The starting design was a 72-residue helical minibinder that lay with its first two helices against a bacterial RNase H type-1 domain-containing protein. All structures and binding changes described here were computed, and none was measured in the laboratory.

Target sequence: MAPDLIIYTDGAARGNPGPAASGFVVFSANNRIYEESKYLEVATNNIAEHTAVLMALEWLQKNFANQRKIIFFNIDSLLVVRQLNGDFKVKSLKILEVVKKSKSLEKELGLDIRFNHIPREENADADTLVNRELDEQLQSLENE

Starting binder sequence: QSEKELKDLYKELYDDIQEVAQEPIKTPKHLIIAKEFLEEYKEIMKQLPVDEAMQKAFDELVDKFEKIIEKQ

This is the structural model for those sequences.
């Protein structure tokens, strides 16, 4: 079944942990219709990846509430996909909090959301967006 | 397929810790986040059906990182 939207998410840190950013890119029928990124200060890769998923879910809440849509999330971290699916006990309160918020939104939205693991090379748009955010933030700090 | 996913996930965990072990820990906040991250990845590893060689390699990496933390 073809999705109504495909959302690519990514998170990255320069050092792990280190300066980090999250981002997502939204496609409808091969057209990029939205993108958003956010600087996180110091975080891990895993937290940055999860934050990107949450940001995209919040965007869906604002823009697609009460709509019957099929949404694919394409994520290049297998760990994140497995954590979102509940495959691991999570001890970290930070990770647990973000995962709980994401799952609560998913349930609240009533959309048909599917989290897919994809190869890193298929996530270039989201990767570029996140690295641009980091480059801009780190350049801004250097010029202060 | 299950074996491939295990290897892929193990590699992701290993590489994430290896990256941390290569970076200097510069601030108390950075140290706290690194310690929390390490403990979470150790917990995930306990839940994976890894063989003895994988477990040993992971334990050696963790030991290296913990020694770096102790010198702070």
């Amino acid at each position: 079944m073809a999705p109504d939207l495909i959302i690519y998410t990514d998170g990255a840190a320069r050092g792990n942990p280190g300066p980090a950013a999250s981002g997502f890119v939204v496609f409808s029928a091969n057209n990029r219709i939205y993108e958003e990124s956010k600087y996180l200060e110091v975080a891990t890769n895993n937290i940055a990846e999860h934050t990107a998923v949450l940001m995209a879910l919040e965007w869906l809440q604002k823009n697609f509430a009460n709509q019957r849509k099929i949404i694919f999330f394409n994520i290049d971290s297998l760990l994140v996909v497995r954590q979102l699916n509940g495959d691991f006990k999570v001890k970290s309160l930070k990770i647990l909090e973000v995962v709980k918020k994401s799952k609560s939104l998913e349930k609240e939205l009533g959309l048909d959301i599917r989290f897919n693991h994809i190869p890193r090379e298929e996530n270039a748009d989201a990767d570029t967006l996140v690295n641009r955010e980091l480059d801009e933030q780190l350049q801004s700090l250097e010029n202060e | 397929q299950s074996e491939k996913e295990l290897k892929d996930l193990y590699k992701e965990l290993y590489d994430d810790i290896q990256e941390v072990a290569q970076e200097p820990i510069k601030t108390p906040k950075h140290l706290i986040i690194a310690k929390e991250f390490l403990e979470e990845y150790k917990e995930i590893m306990k839940q994976l059906p890894v063989d003895e060689a994988m477990q040993k390699a992971f334990d050696e990496l963790v030991d290296k990182f913990e020694k770096i933390i102790e010198k702070q």

Binder residues Leu9, Leu13, Tyr41, Ile44 and Leu48 covered a hydrophobic patch formed by target Leu78, Leu79 and Phe88. Beside it, binder Glu12 hydrogen-bonded to target Ser77 and the backbone of Leu78 and Leu79. The binder's second helix followed the target loop from Lys89 to Ser92, while the region where the two helices joined met target Gly15, Asn16 and Pro17. Each variant was built from, and compared with, the best design so far, termed the reference.

The Leu9→Phe, His30→Gln, Tyr41→Phe variant was predicted to bind much less strongly. Binder Phe9 kept the leucine's partners and also reached target Arg82, while binder Gln30 hydrogen-bonded to the backbone of target Pro17. Binder Phe41 lost the tyrosine's contact with target Leu79. A ring at position 9 may have crowded the patch, although the substitutions could not be judged separately.

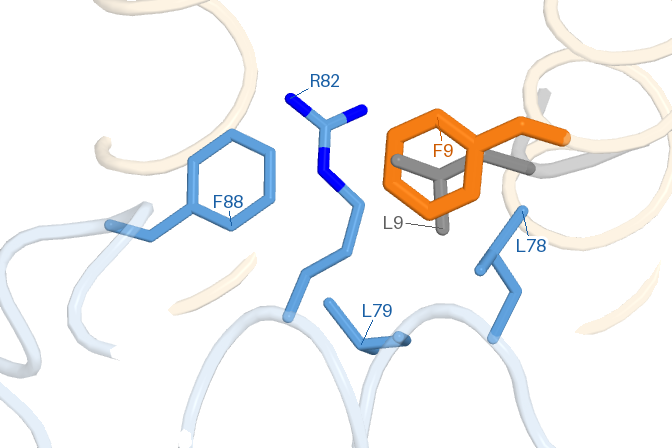
Leu9→Phe is shown with the old side chain in gray, the new one in orange, and target Leu78, Leu79, Arg82 and Phe88 in blue. In every panel, a dashed line is a polar contact in that particular model; a bond that most other predictions lack is treated as absent in the text.

The modelled grip of the Glu12→Gln, His30→Gln, Glu36→Lys variant was looser than before. Binder Gln12 still bonded to target Ser77 and Leu79 but released the Leu78 backbone. Backbone amides at the start of a helix generally welcome a negative charge, which glutamine lacks. Binder Gln30 stayed against target Pro17, and position 36 made no lasting contact in either form.

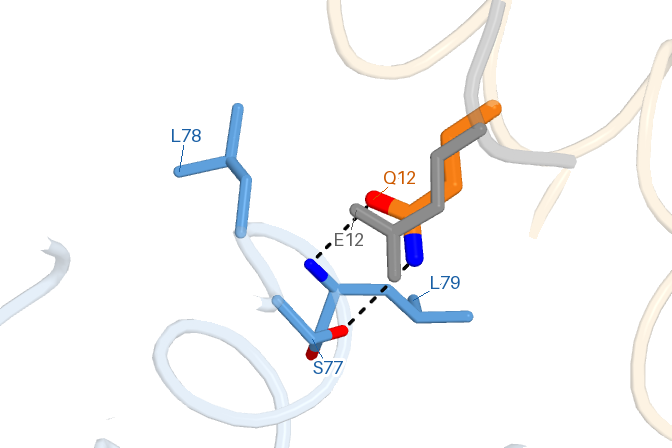
Glu12→Gln is shown beside target Ser77, Leu78 and Leu79.

Against the target, the Leu13→Phe, Phe37→Thr variant was predicted to perform worse than the reference. Binder Phe13 only grazed target Leu79, and binder Thr37 only grazed target Thr44, where the original residues had rested firmly. A new salt bridge from binder Glu5 to target Arg82 apparently did not make up for the poorer packing.

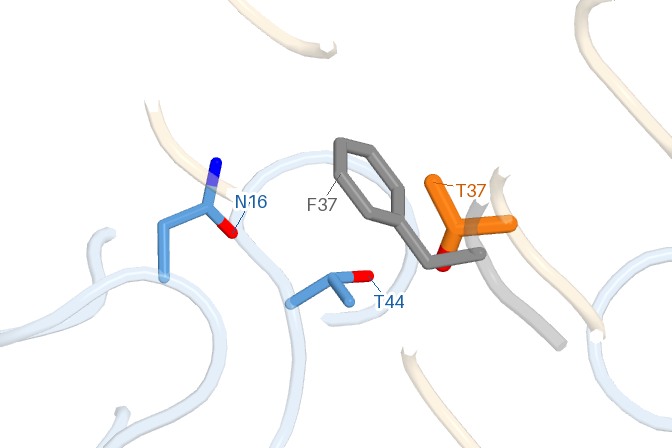
Phe37→Thr is shown with target Asn16 and Thr44.

The Glu5→Lys, Gln47→Met variant was expected to bind less strongly. Binder position 5 remained at the fringe of target Leu78. Binder Met47 still lay against target Phe88 but, lacking an amide, gave up the hydrogen bond to the Lys89 backbone, which may have contributed.

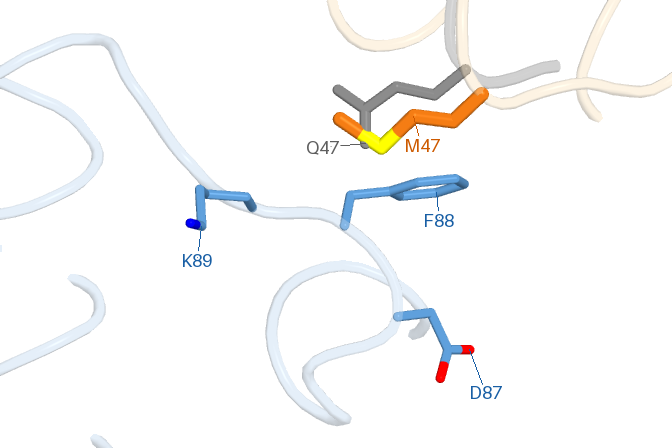
Gln47→Met is shown near target Asp87, Phe88 and Lys89.

With Leu9→Ala and Lys29→Tyr, the computed grip was far looser. Binder Ala9 scarcely reached target Leu78 and Leu79 and lost Phe88, and binder Ile44 also parted from target Leu79. Binder Tyr29 gained a hydrogen bond to target Lys94, but an underfilled hydrophobic patch probably mattered more.

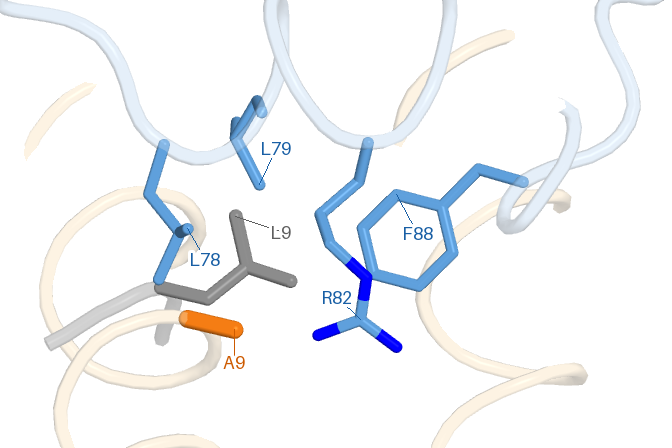
Leu9→Ala is shown among target Leu78, Leu79, Arg82 and Phe88.

The Glu40→Leu, Glu43→Gln, Gln47→Tyr variant performed far worse than the reference in the prediction. It could not be placed reliably on the target, so its contacts were unknown. The original residues had lined the target loop, with binder Glu40 and Gln47 hydrogen-bonding to its backbone, and altering this whole polar face may have cost the binder its footing.

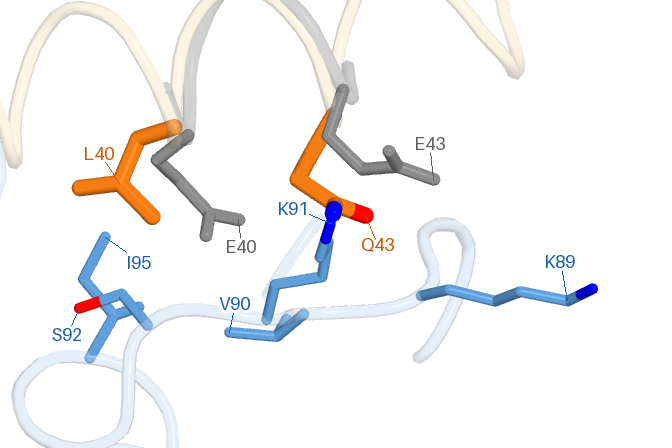
Glu40→Leu and Glu43→Gln are shown with target Lys89, Val90, Lys91, Ser92 and Ile95, with the variant overlaid on the earlier design's pose.

Much weaker binding was predicted for the Glu12→Leu, His30→Gln variant. Its position on the target was also uncertain. A leucine side chain cannot form the hydrogen bonds that binder Glu12 had made around target Ser77, which offered a plausible explanation.

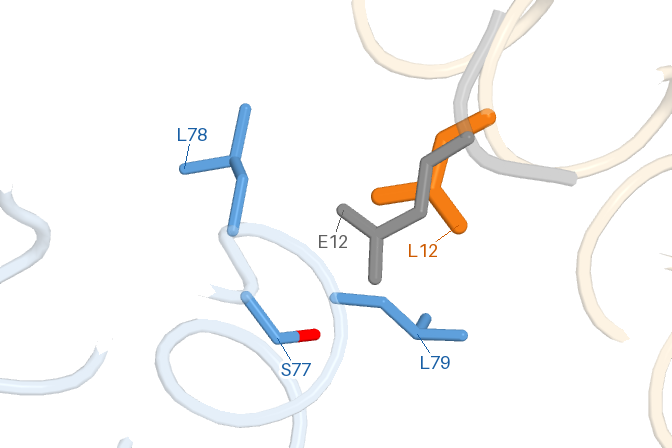
Glu12→Leu is shown with target Ser77, Leu78 and Leu79.

The predicted grip of the Lys29→Glu, Lys71→Glu variant was neither tighter nor looser. Binder Lys29 had merely brushed target Glu41, and binder Lys71, on the third helix, had no stable partner. Neither glutamate engaged the target, which probably explained the tolerance of reversed charge. The starting design remained the reference.

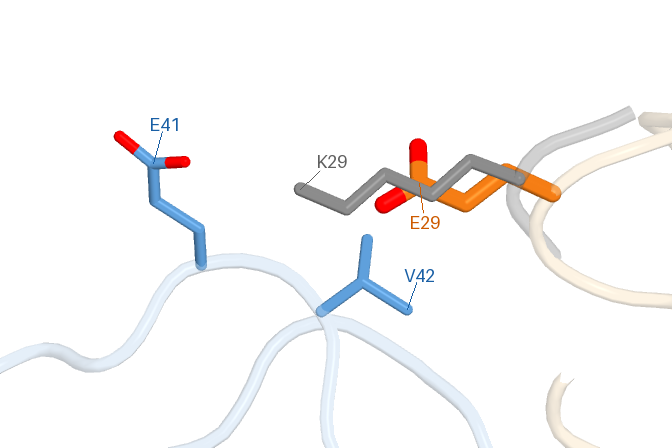
Lys29→Glu is shown near target Glu41 and Val42.

The His30→Ile, Ile33→Leu, Tyr41→Ile variant was computed to perform on par with the reference and was not kept. Binder Ile30 preserved the contact with target Pro17, and binder Leu33 added target Lys94 to its neighbours Pro17 and Val42. Binder Ile41 largely withdrew from target Leu79, so a gain and a loss may have cancelled.

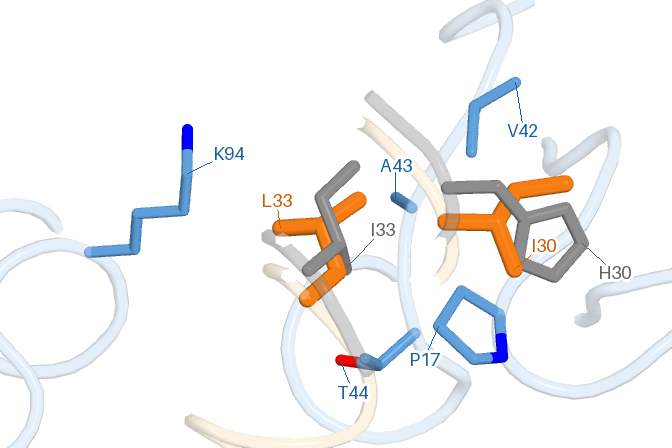
Ile33→Leu and His30→Ile are shown with target Pro17, Val42, Ala43, Thr44 and Lys94.

The Glu23→Thr, Ile33→Leu variant was predicted to bind more strongly and became the reference. In the binder's connecting loop, Glu23 had touched only target Gly15, whereas Thr23 also met target Asn16 and hydrogen-bonded to its backbone. Binder Leu33 again reached target Lys94. A short hydroxyl-bearing side chain seemed well suited to exposed loop backbone, though either substitution could have supplied the gain.

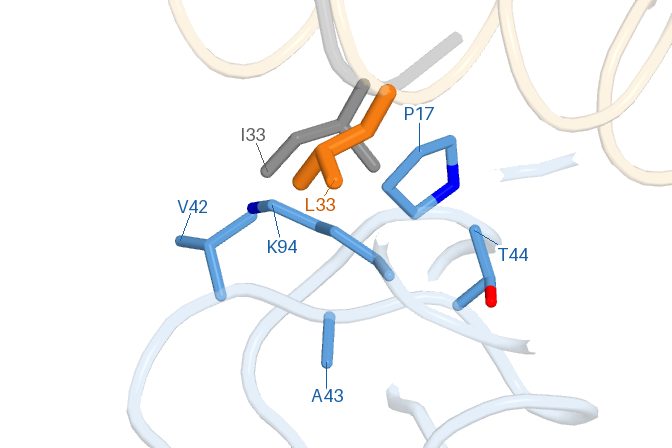
Ile33→Leu is shown among target Pro17, Val42, Ala43, Thr44 and Lys94.

The modelled grip of the Glu19→Gln, Glu36→Asp, Phe37→Asn variant was tighter still, and all three substitutions were carried forward. Binder Gln19 stayed against target Asn16 and added a hydrogen bond to Asn45. Binder Asp36 bonded to target Ser92, where the longer glutamate had only skimmed Lys94. Binder Asn37 kept the contact with target Thr44, suggesting that this polar surface had no need of an aromatic ring.

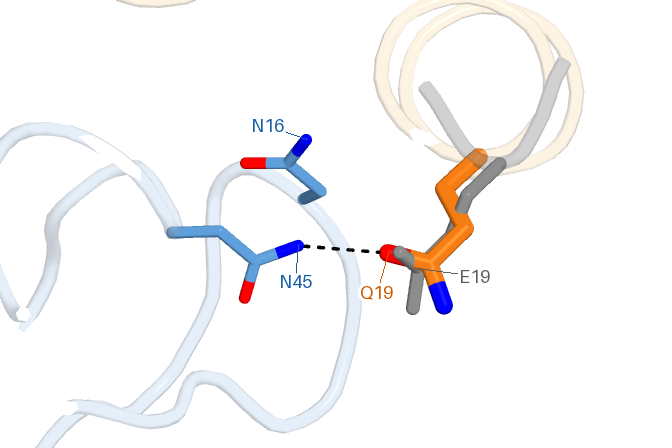
Glu19→Gln is shown beside target Asn16 and Asn45.

The Asp16→Leu, Gln19→Glu, Asn37→Tyr variant was predicted to perform far worse than this reference. Binder Leu16 lost the aspartate's hydrogen bonds to target Asn16 and Asn45, and binder Glu19 bonded to target Asn16 instead of Asn45. Binder Tyr37 still met target Thr44. Depriving target Asn45 of its polar partners was a likely cost.

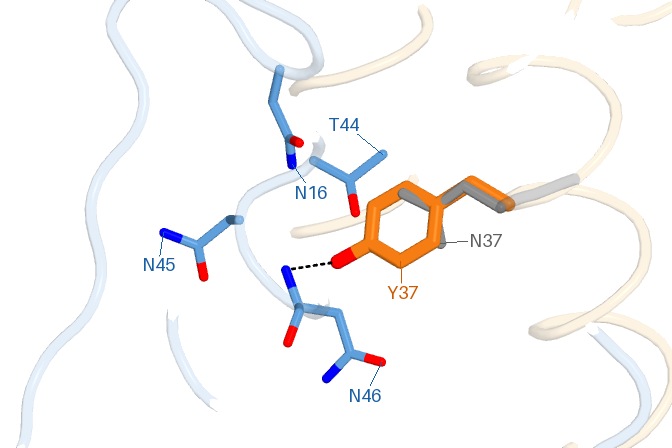
Asn37→Tyr is shown with target Asn16, Thr44, Asn45 and Asn46.

The Glu12→Gln, Val20→Ile variant was expected to bind less strongly. This time binder Gln12 retained the hydrogen bonds but sat less closely against target Ser77 and Leu79, again consistent with a preference for the charged form. Binder Ile20 touched target Asn16 as valine had, while the bonds from the binder Asp16 backbone to target Asn16 and from binder Gln19 to target Asn45 disappeared.

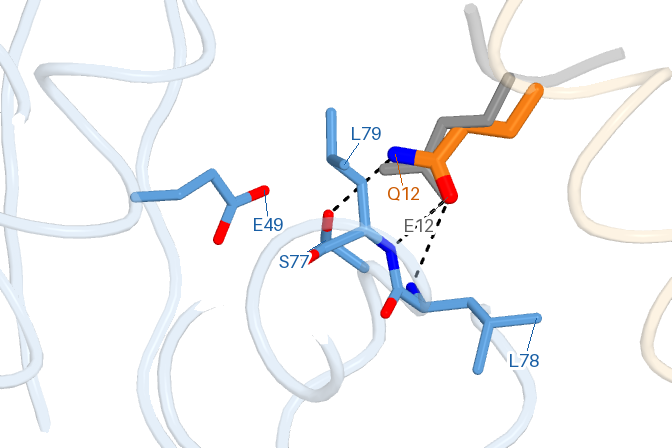
Glu12→Gln is shown near target Glu49, Ser77, Leu78 and Leu79.

With Val20→Ser and His30→Ile, the computed grip tightened, and this variant became the reference. Binder Ser20 replaced a nonpolar contact with hydrogen bonds to the side chain and backbone of target Asn16. Binder Ile30 rested on target Pro17, and binder Lys29 took over its contact with target Val42. Pairing a hydroxyl with the asparagine and a hydrocarbon with the proline plausibly suited both.

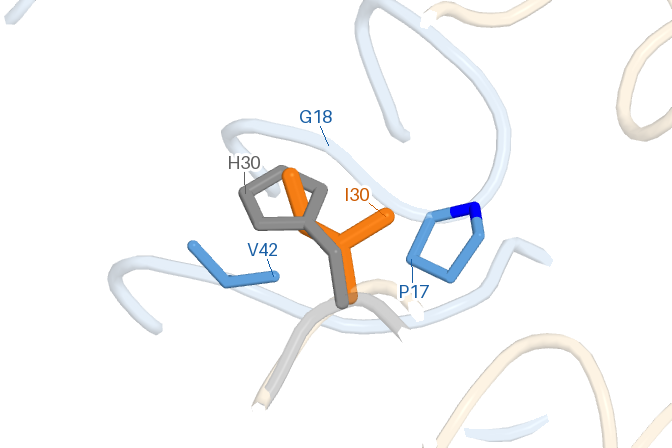
His30→Ile is shown with target Pro17, Gly18 and Val42.

The Leu13→Ala, Glu43→Asp variant matched the reference in predicted performance and was not adopted. Binder Ala13 no longer reached target Leu79, while binder Asp43 maintained the salt bridge to target Lys91. The contact from position 13 thus appeared dispensable, perhaps because other binder residues still covered that leucine.

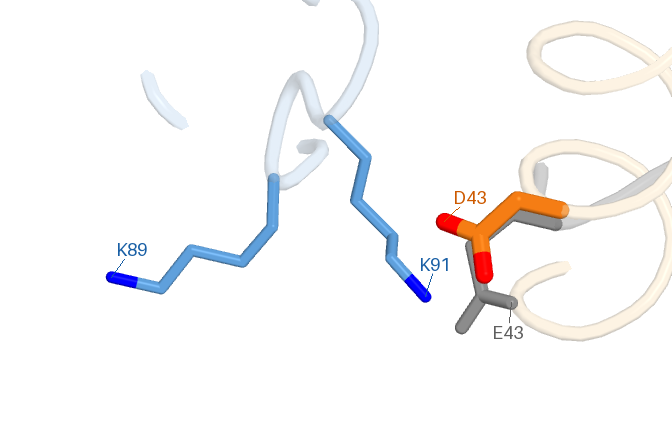
Glu43→Asp is shown beside target Lys89 and Lys91.

Weaker binding was predicted for the Leu9→Ile, Asp36→His variant. Binder His36 lost the hydrogen bond to target Ser92, the most visible possible cause. Binder Ile9 touched the same target residues as leucine, so the contacts did not reveal whether its different branching also carried a cost.

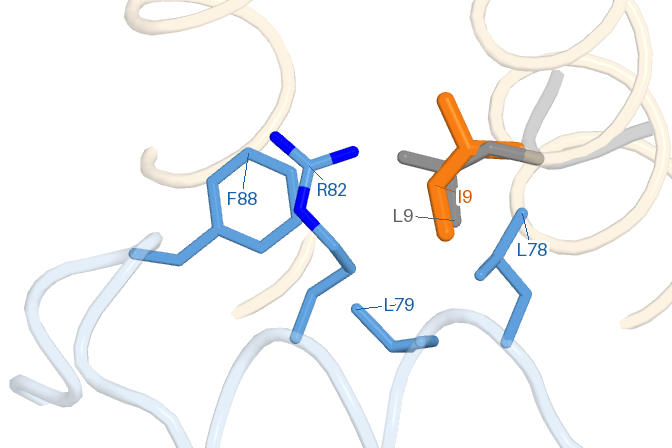
Leu9→Ile is shown among target Leu78, Leu79, Arg82 and Phe88.

The modelled grip of the Gln19→Val, Glu40→Met variant was about the same as before, and the reference was retained. Binder Val19 stayed against target Asn16 without bonding to Asn45. Binder Met40 gave up the backbone bonds to target Lys91 and Ser92 and lay against Asn46 and Ile95. Its packing may have compensated, as may a restored bond from binder Gln47 to target Lys89.

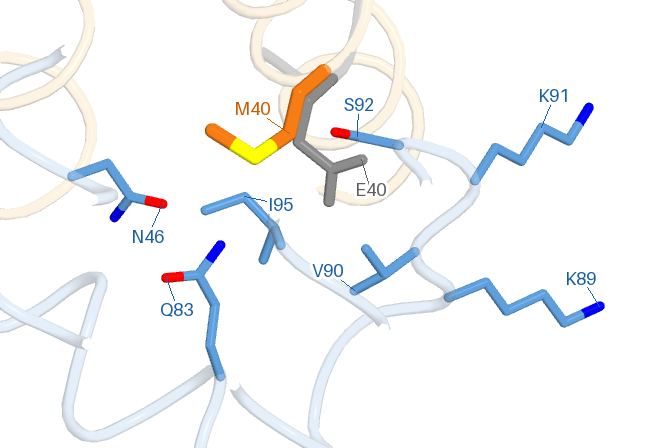
Glu40→Met is shown with target Asn46, Gln83, Lys89, Val90, Lys91, Ser92 and Ile95.

The Glu12→Lys, Gln19→Gly, Ile44→Val variant was computed to perform worse than the reference. Binder Lys12 left target Ser77, Leu78 and Leu79 for a salt bridge with Glu49, probably a poor exchange. Binder Gly19 lost touch with target Asn16 and Asn45, whereas binder Val44 kept the isoleucine's contacts with target Leu79 and Phe88.

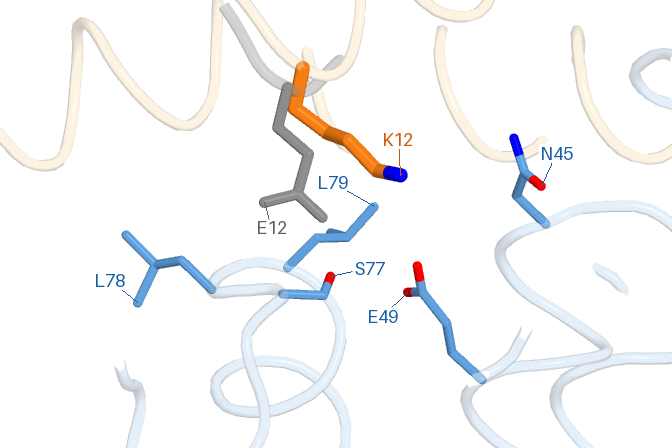
Glu12→Lys is shown near target Asn45, Glu49, Ser77, Leu78 and Leu79.

The Ile30→Gln, Ile44→Lys variant was predicted to bind less strongly. Binder Gln30 remained on target Pro17, and binder Lys44 kept target Leu79 and Phe88 while adding Gln83 and a bond to the Lys89 backbone. Placing polar groups on nonpolar surfaces may have outweighed these additions, and the salt bridge from binder Glu43 to target Lys91 was also lost.

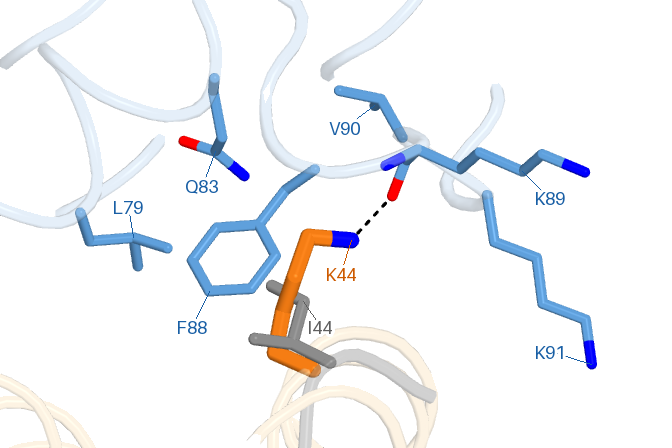
Ile44→Lys is shown with target Leu79, Gln83, Phe88, Lys89, Val90 and Lys91.

The best design overall therefore carried Glu19→Gln, Val20→Ser, Glu23→Thr, His30→Ile, Ile33→Leu, Glu36→Asp and Phe37→Asn. Its interface was modelled with confidence, and it was predicted to bind far better than the starting design.

Final binder sequence: QSEKELKDLYKELYDDIQQSAQTPIKTPKILILAKDNLEEYKEIMKQLPVDEAMQKAFDELVDKFEKIIEKQ

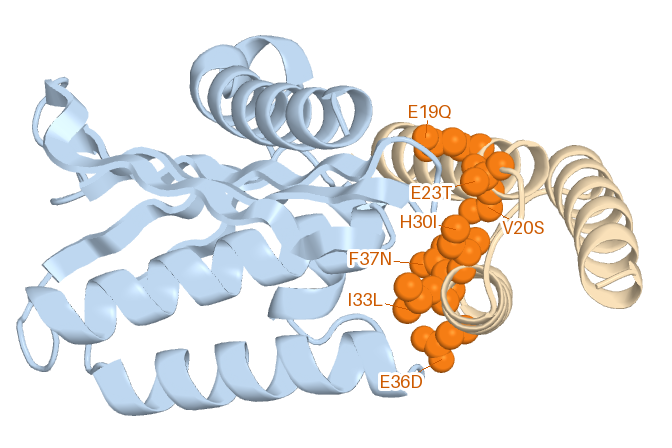
The whole final complex is shown with the target in pale blue, the binder in pale orange, and side chains that differ from the start as orange spheres.

Taken together, the predictions favored a binder that covered target Leu78, Leu79 and Phe88 with medium-sized aliphatic side chains, notably Leu9 and Ile44, and offered Glu12 to target Ser77 and the adjoining backbone. Around target Asn16 and Asn45 they favored hydrogen-bonding residues, namely binder Asp16, Gln19, Ser20 and Thr23. They also favored aliphatic binder residues at positions 30 and 33 against target Pro17, an aspartate at 36 for target Ser92, an asparagine at 37 beside target Thr44, and an acid at 43 for target Lys91. Binder positions 13, 19, 29 and 40 each tolerated at least one quite different side chain.

Because substitutions always came in groups, these preferences remained inferences. On that basis, the changes to avoid in the binder were a much larger or smaller residue at position 9, loss of the carboxylate at 12, a hydrophobic residue at 16, glutamine at 30, lysine at 44, and replacement of the polar residues at 40, 43 and 47 all at once.